Designing a minibinder against a Pseudomonas AbiEii/AbiGii toxin family protein

The target, a nucleotidyl transferase of this family, has the sequence: MKRIGDNLICTGANEEIVQALVANNVEFAVVGGLAVAWYCPEREADDMDILINPTPENSERVFHALSGLNIMGINPDSLSKEGVQIQLKHYHYADIITPPKGGPTFDEIISDSIEGNLFNKPIRIPSIAKLIVLKEHTIATAQCSKHLKDIELLRHAV

The starting binder, 64 residues long, is: GKRYVLVIIFTQKSEEGYQLHILHQPDLDSFTEEEAKEYKEYEKEELKEYEKYYDGIEVMLFEV

A model of the two together, with the target as the first chain:
Amino acid sequence: MKRIGDNLICTGANEEIVQALVANNVEFAVVGGLAVAWYCPEREADDMDILINPTPENSERVFHALSGLNIMGINPDSLSKEGVQIQLKHYHYADIITPPKGGPTFDEIISDSIEGNLFNKPIRIPSIAKLIVLKEHTIATAQCSKHLKDIELLRHAV
Amino acid sequence: GKRYVLVIIFTQKSEEGYQLHILHQPDLDSFTEEEAKEYKEYEKEELKEYEKYYDGIEVMLFEV
Repeated sequence: MKRIGDNLICTGANEEIVQALVANNVEFAVVGGLAVAWYCPEREADDMDILINPTPENSERVFHALSGLNIMGINPDSLSKEGVQIQLKHYHYADIITPPKGGPTFDEIISDSIEGNLFNKPIRIPSIAKLIVLKEHTIATAQCSKHLKDIELLRHAV
Repeated sequence: GKRYVLVIIFTQKSEEGYQLHILHQPDLDSFTEEEAKEYKEYEKEELKEYEKYYDGIEVMLFEV
């Protein structure tokens, strides 16, 4: 079991989001900088990126999880398609996203995922290879240089 | 009585090609209907200077 390092801990209300997602049986994985930090301890993460399986049923579960926390503003079907990003601002430092259009599917991303630990809940983390695939797809579509640094970190992880 | 939360929703096409929705709750407490309506009008006035930076800004009340 991988241990929780200091650079993997998101503070404040983000714990309640993870608790609600788990309690509502949401299919999700931790991605982005926090997932990179899981493999590469020198990478600190200020935000929590949550990848959602974009099915109608799963989108509805996310809606119920967030509504139970009085986090309003999405519809039950808001996350039922690819290419959606929802940023939760004020008291939360979390992004809820679906897979990119034209990129790997949710099932492909998690096919060889590992179990991590976040806020004492078991969560899925994509493999290093899948995180690199996601970063490479993002660079090709958005040309963001920060993802190049993350890919280099992931390539040097053991 | 009925209680409401106020949510400001910003929409924009993100730099990464996603459909971006920013959900901002300036106050997590709930309000009566009368309080929420006043708060909504206040926020709409405050947000006028930001309308040029986003594709859309909505101030919404949700019953909780």

The site centres on a target strand running from V84 to L88. Beside it lie loops carrying N70, M72 and G73, K81 and G83, K89 to Y91, and P100, with the helical residues T138 and A142 nearby. The binder's second strand pairs with the target strand through backbone hydrogen bonds from Q19, H21 and L23, while its first and third strands rest against target M72 and G73.

All the structures and effects on binding that follow are computed predictions, and none has been measured. Each mutant is compared with its parent, the best design up to that point.

We begin with H21N+L28I. Predicted affinity for the target falls sharply. In the parent, binder H21 pairs its backbone with target Q85 and Q87, and L28 lies against target Y91. The mutant cannot be placed on the target with confidence, so its contacts are unknown. Asparagine is a poor strand former and might unsettle the pairing, but either change could be responsible.

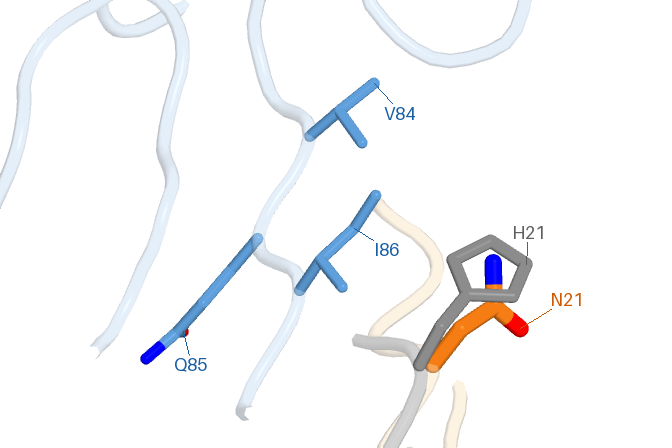
H21N on the parent's pose near target V84, Q85 and I86, with the old side chain gray, the new one orange and target residues blue. In every panel, a dashed line is a polar contact in that particular model; the text counts only contacts that most of the models share.

On this prediction, H24Q+Q25N would make binding much weaker. The parent's H24 rests on target H90, while Q25 only brushes the loops around target M72 and H90. Again no reliable binding mode emerges. The changes look mild, but they sit together at the end of the paired strand, where local geometry may matter.

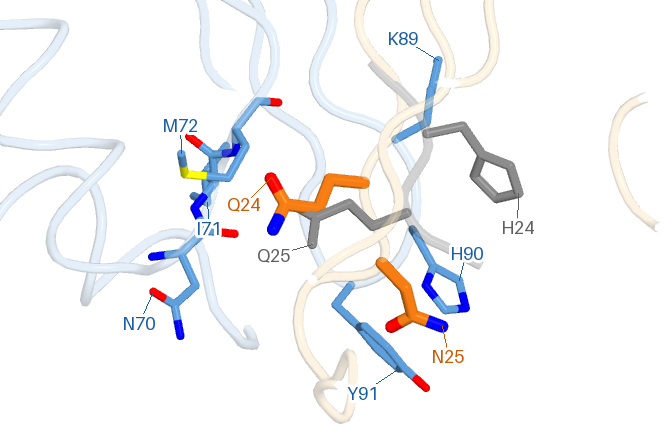
H24Q+Q25N on the parent's pose, among target N70 to M72 and K89 to Y91.

Q12G yields a binder expected to grip the target more firmly than its parent. Neither glutamine nor glycine at this first-strand position makes a lasting target contact, although binder H21 now packs against target I86. Glycine may let the strands settle differently, but the contacts offer no direct explanation. This mutant becomes the parent.

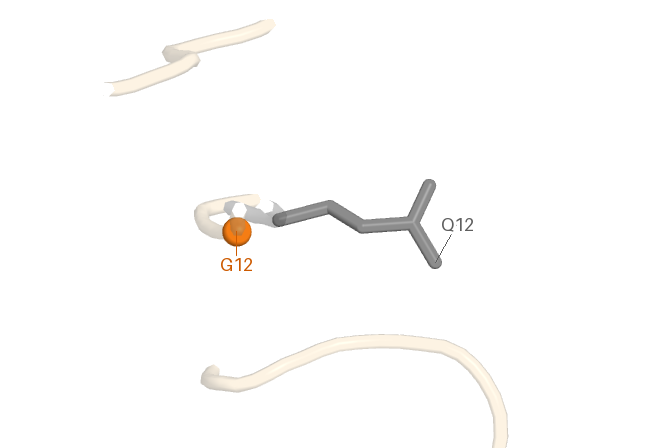
Q12G, with no target residue close enough to be drawn.

For Y18M+L28F, the computed effect on binding is about neutral, and the parent stays. Methionine covers the same target residues as the binder's tyrosine did, G83, V84, Q85 and P100, and phenylalanine takes over leucine's contact with target Y91. A long, flexible, nonpolar side chain can apparently stand in for the ring at position 18.

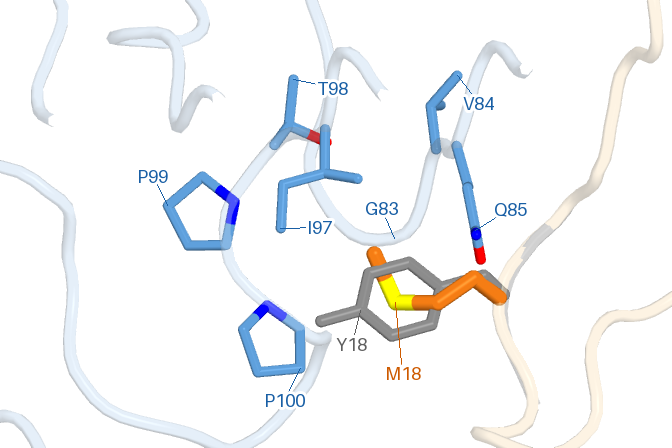
Y18M beside target G83 to Q85 and I97 to P100.

Against the parent, Y18T+D27N likely loses heavily on binding. Binder D27 has no steady partner on the target, whereas Y18 spans the patch from target G83 to P100. The mutant has no dependable placement. Threonine is plausibly too short to cover that patch, though the lost charge at 27 may contribute.

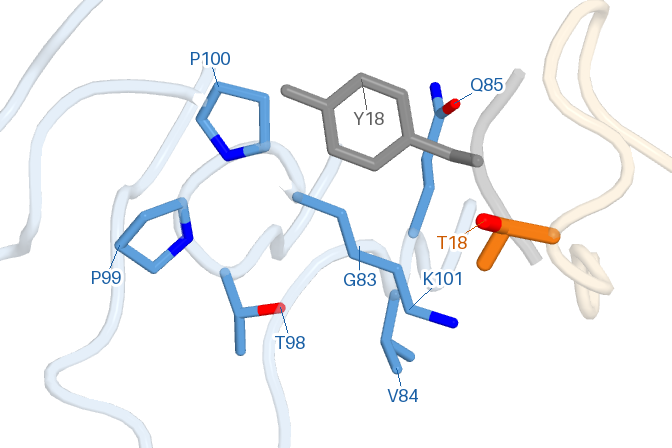
Y18T on the parent's pose, near target G83 to Q85 and T98 to K101.

Next is V7A+E15W, for which predicted affinity drops. Valine in the binder's first strand packs against target M72, and the smaller alanine hardly reaches it. In the loop, binder E15 only grazes target A142, and tryptophan finds no stable contact. The binder also shifts on the target. We can infer that nonpolar packing is given up with nothing gained in return.

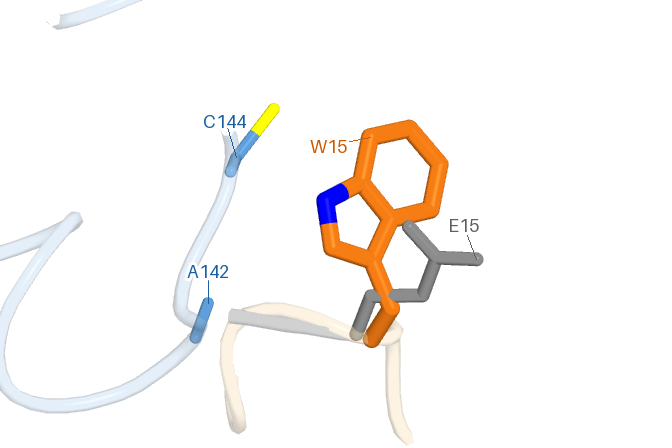
E15W near target A142 and C144.

Y18S+L28Y would, by prediction, make binding far weaker. Serine at 18 keeps none of tyrosine's steady contacts, and the new Y28 leaves target Y91 and only skims L69 and N70. The binder moves, and its H24 loses target H90. Both mutants with a short polar residue at 18 fare badly while methionine is tolerated, which suggests a need for nonpolar bulk, although each carries a second change.

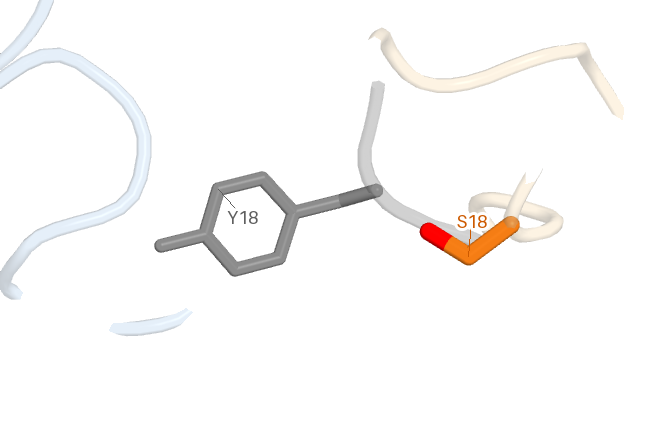
Y18S, with the parent laid onto the mutant's pose and no target residue close enough to be drawn.

H24Y+F62Q gives a binder modelled to hold the target less firmly. Tyrosine at 24 still rests on target H90. In the third strand, glutamine keeps phenylalanine's contact with target M72 but loses G73, while binder L23 picks up target I74. A polar amide may be a poorer partner for methionine than a ring is, but the two changes cannot be separated.

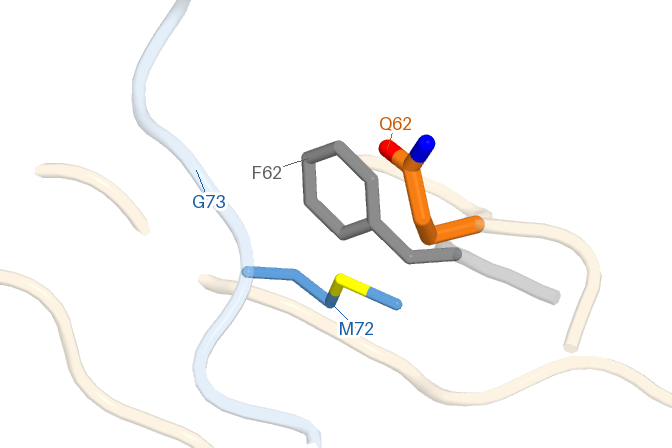
F62Q beside target M72 and G73.

The computed outcome of Q19E+H24D is positive for binding. Binder E19 keeps the backbone hydrogen bonds to target G83 and Q85 and adds a salt bridge to K81. Where histidine simply packed on target H90, D24 hydrogen bonds to it and lies against K89. Binder Q25 also gains a hydrogen bond to the backbone of target N70. An acid now sits near a target lysine at each end of the paired strand, a plausible source of the gain. Both changes pass into the new parent.

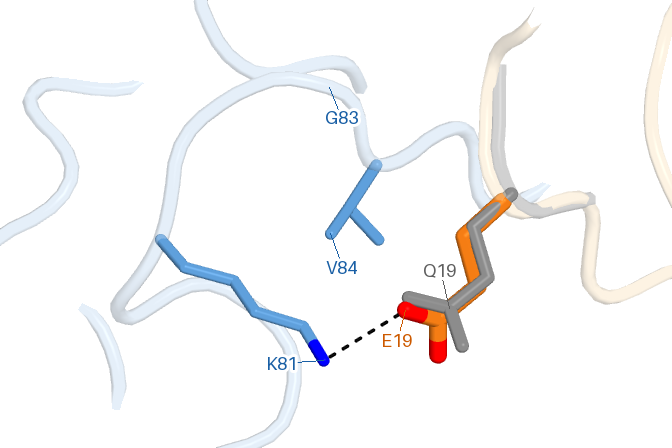
Q19E with target K81, G83 and V84.

Set against this parent, S14V+L23F likely loses by a wide margin. Serine at 14 only grazes target Q85, and valine has no steady contact. F23 keeps leucine's backbone pairing and its packing on target G73, I86 and L88, and adds I74. Elsewhere binder L20 gains target Q87, but binder I9, E16 and H21 lose target G73, T138 and I86, respectively. The larger ring may wedge the surfaces apart, so that one residue touches more while the interface fits less well.

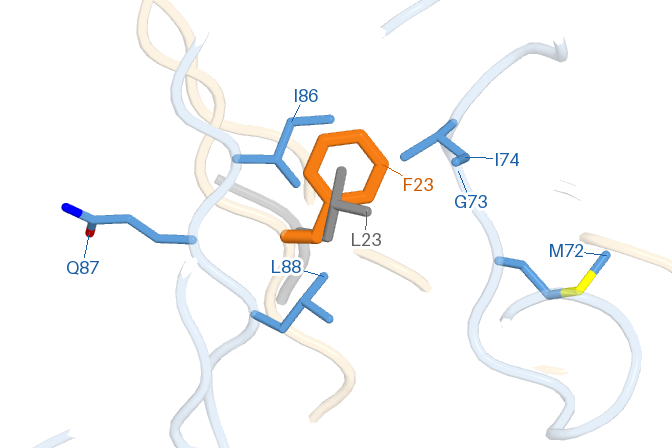
L23F among target M72 to I74 and I86 to L88.

With P26H, predicted affinity is maintained. The binder's loop proline lightly touches target H90, and histidine makes no lasting contact. Binder L20 gains target Q87 and Q25 gains a backbone hydrogen bond involving target H90, while L28 loses target Y91 and F62 loses target G73. These exchanges seem to cancel, and the parent is kept.

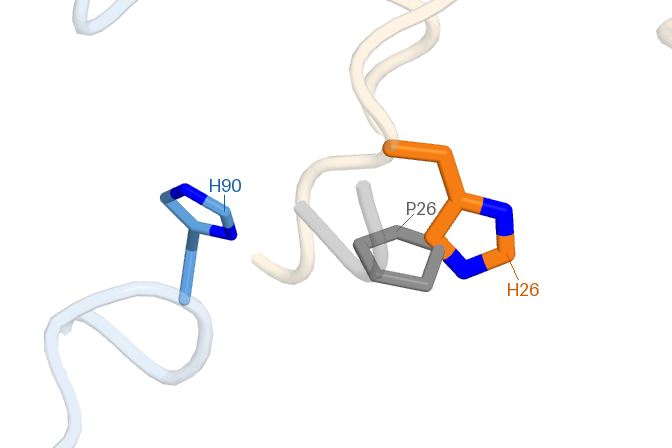
P26H near target H90.

On this prediction, F62H+E63Y would leave binding about the same. Histidine at 62 stays on target M72 but gives up G73, and neither residue at 63 engages the target. Binder E19 gains target V84, and L28 loses target Y91. Those lost contacts appear dispensable here, and a smaller ring seems adequate against the methionine. Neither change is kept.

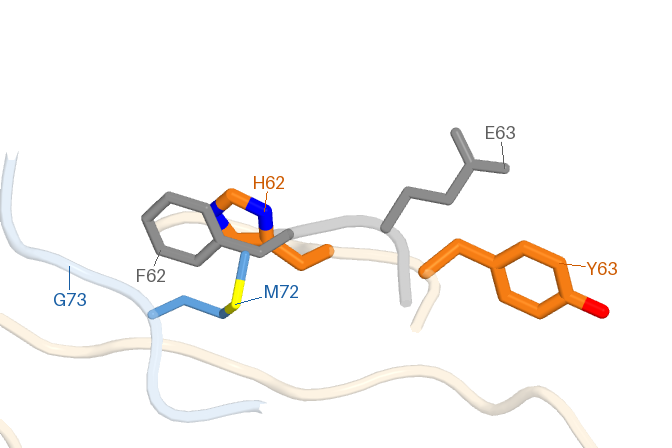
F62H+E63Y, with target M72 and G73.

V5I+F62Y yields a binder predicted to grip more firmly. Isoleucine, one carbon larger than valine, keeps target M72 and reaches N70 as well. Tyrosine preserves phenylalanine's packing on target M72 and G73, although binder Q25 loses its hydrogen bond to target N70. Fuller coverage of this loop is a reasonable explanation, but neither change can take the credit alone. The pair is carried forward as the parent.

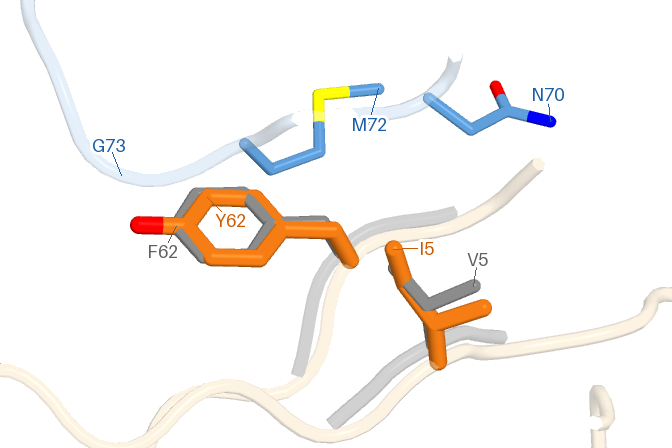
V5I+F62Y against target N70, M72 and G73.

For Y62W, the computed effect on binding is negative. Tryptophan keeps target M72 but loses G73, binder I5 loses target N70, and D24 loses its hydrogen bond to target H90. Since histidine also gave up G73 without apparent cost, that contact alone is an unlikely cause. The bulky double ring more probably disturbs the fit of its neighbours.

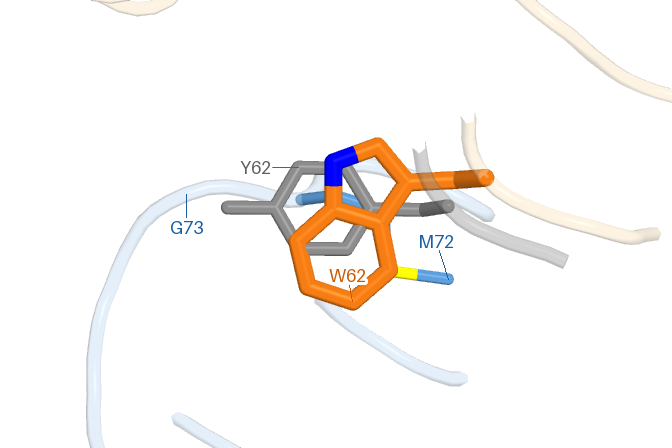
Y62W beside target M72 and G73.

L20G+V64T likely loses badly to the parent on binding. Binder L20 packs on target Q85 from within the paired strand, and the terminal V64 rests on target N70. No trustworthy complex is obtained for the mutant. Glycine removes a side chain and loosens the backbone just where pairing needs it ordered, making it the likelier culprit, though threonine is not cleared.

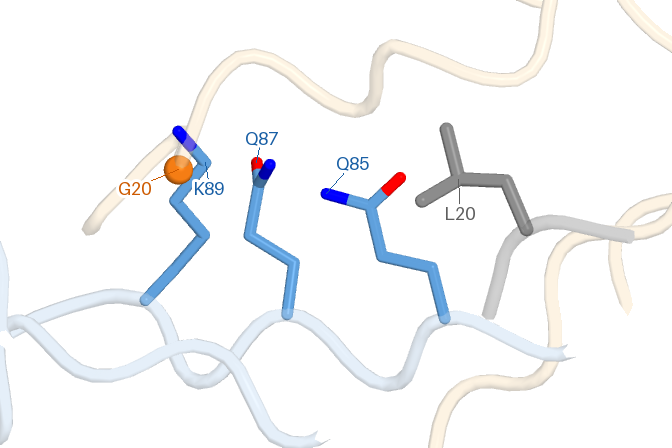
L20G on the parent's pose, near target Q85, Q87 and K89.

With D24N+Q25D, predicted affinity worsens. Asparagine at 24 still lies against target K89, but it lacks both the charge and aspartate's hydrogen bond to H90. Binder Q25 had only light contacts with target N70, H90 and Y91, and D25 makes a backbone hydrogen bond involving H90. Moving the acid along by one residue does not seem to replace what it does at 24.

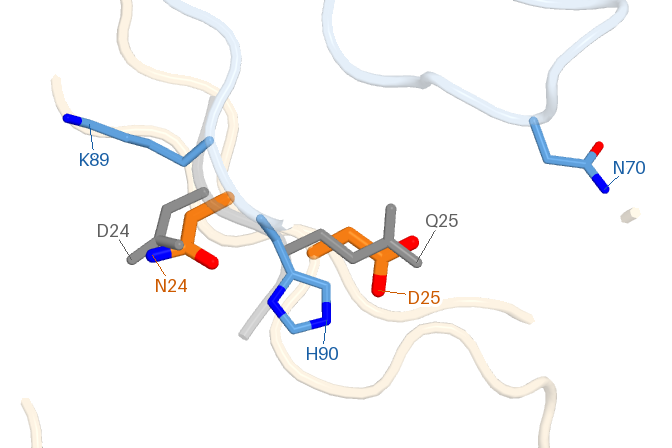
D24N+Q25D near target N70, K89 and H90.

By prediction, E16K+I22V would make binding weaker. The binder's E16 packs on target T138 and A142, whereas lysine moves to I139 and hydrogen bonds to the backbone of E136. Valine at 22 keeps isoleucine's contacts with target Q87 and K89, with a smaller side chain. The cost could lie in the reversed charge or in the thinner packing, and the parent is retained.

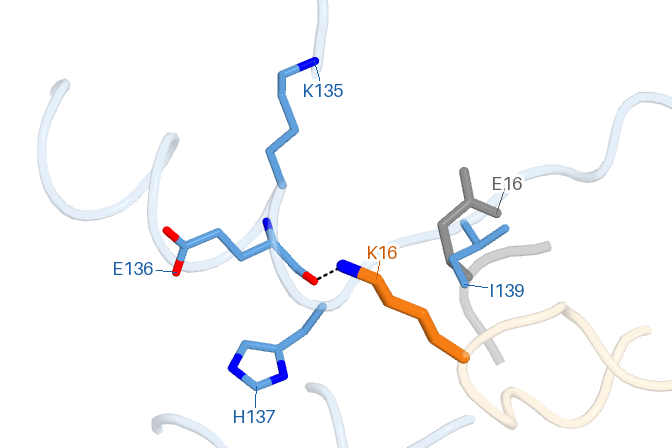
E16K near target K135, E136, H137 and I139, with the parent laid onto the mutant's pose.

The best design overall carries V5I+Q12G+Q19E+H24D+F62Y. It is predicted to bind far better than the starting binder, and its interface is modelled with confidence. Its sequence is: GKRYILVIIFTGKSEEGYELHILDQPDLDSFTEEEAKEYKEYEKEELKEYEKYYDGIEVMLYEV

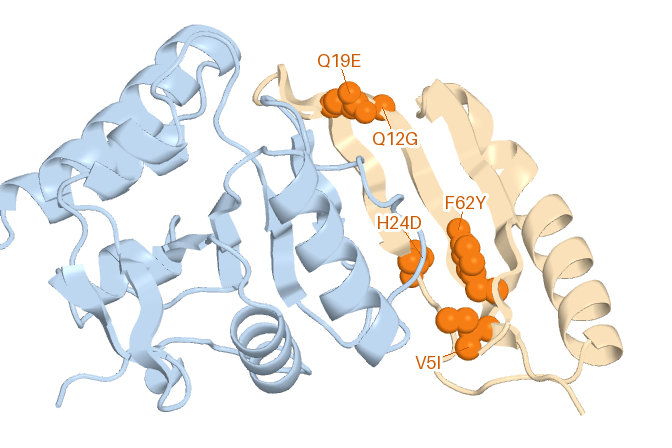
The final complex, with the target pale blue, the binder pale orange and the side chains that differ from the start as orange spheres.

For this target, the predictions favor a binder strand that pairs with the backbone from target G83 to K89 through positions 19, 21 and 23. They favor acids at 19 and 24, facing target K81 and K89/H90, a large side chain such as tyrosine or methionine at 18 against target P100, and leucine at 23 against I86 and L88. Around target M72 they favor branched nonpolar residues at binder positions 5 and 7 and a single ring at 62, with I5 and Y62 the best combination seen. Away from the contact surface, glycine is preferred to glutamine at 12.

The predictions argue most directly against tryptophan at 62. With less certainty, since these changes came in pairs, they also argue against short polar residues at 18, glycine at 20, asparagine at 21, phenylalanine at 23, an amide at 24, alanine at 7 and lysine at 16.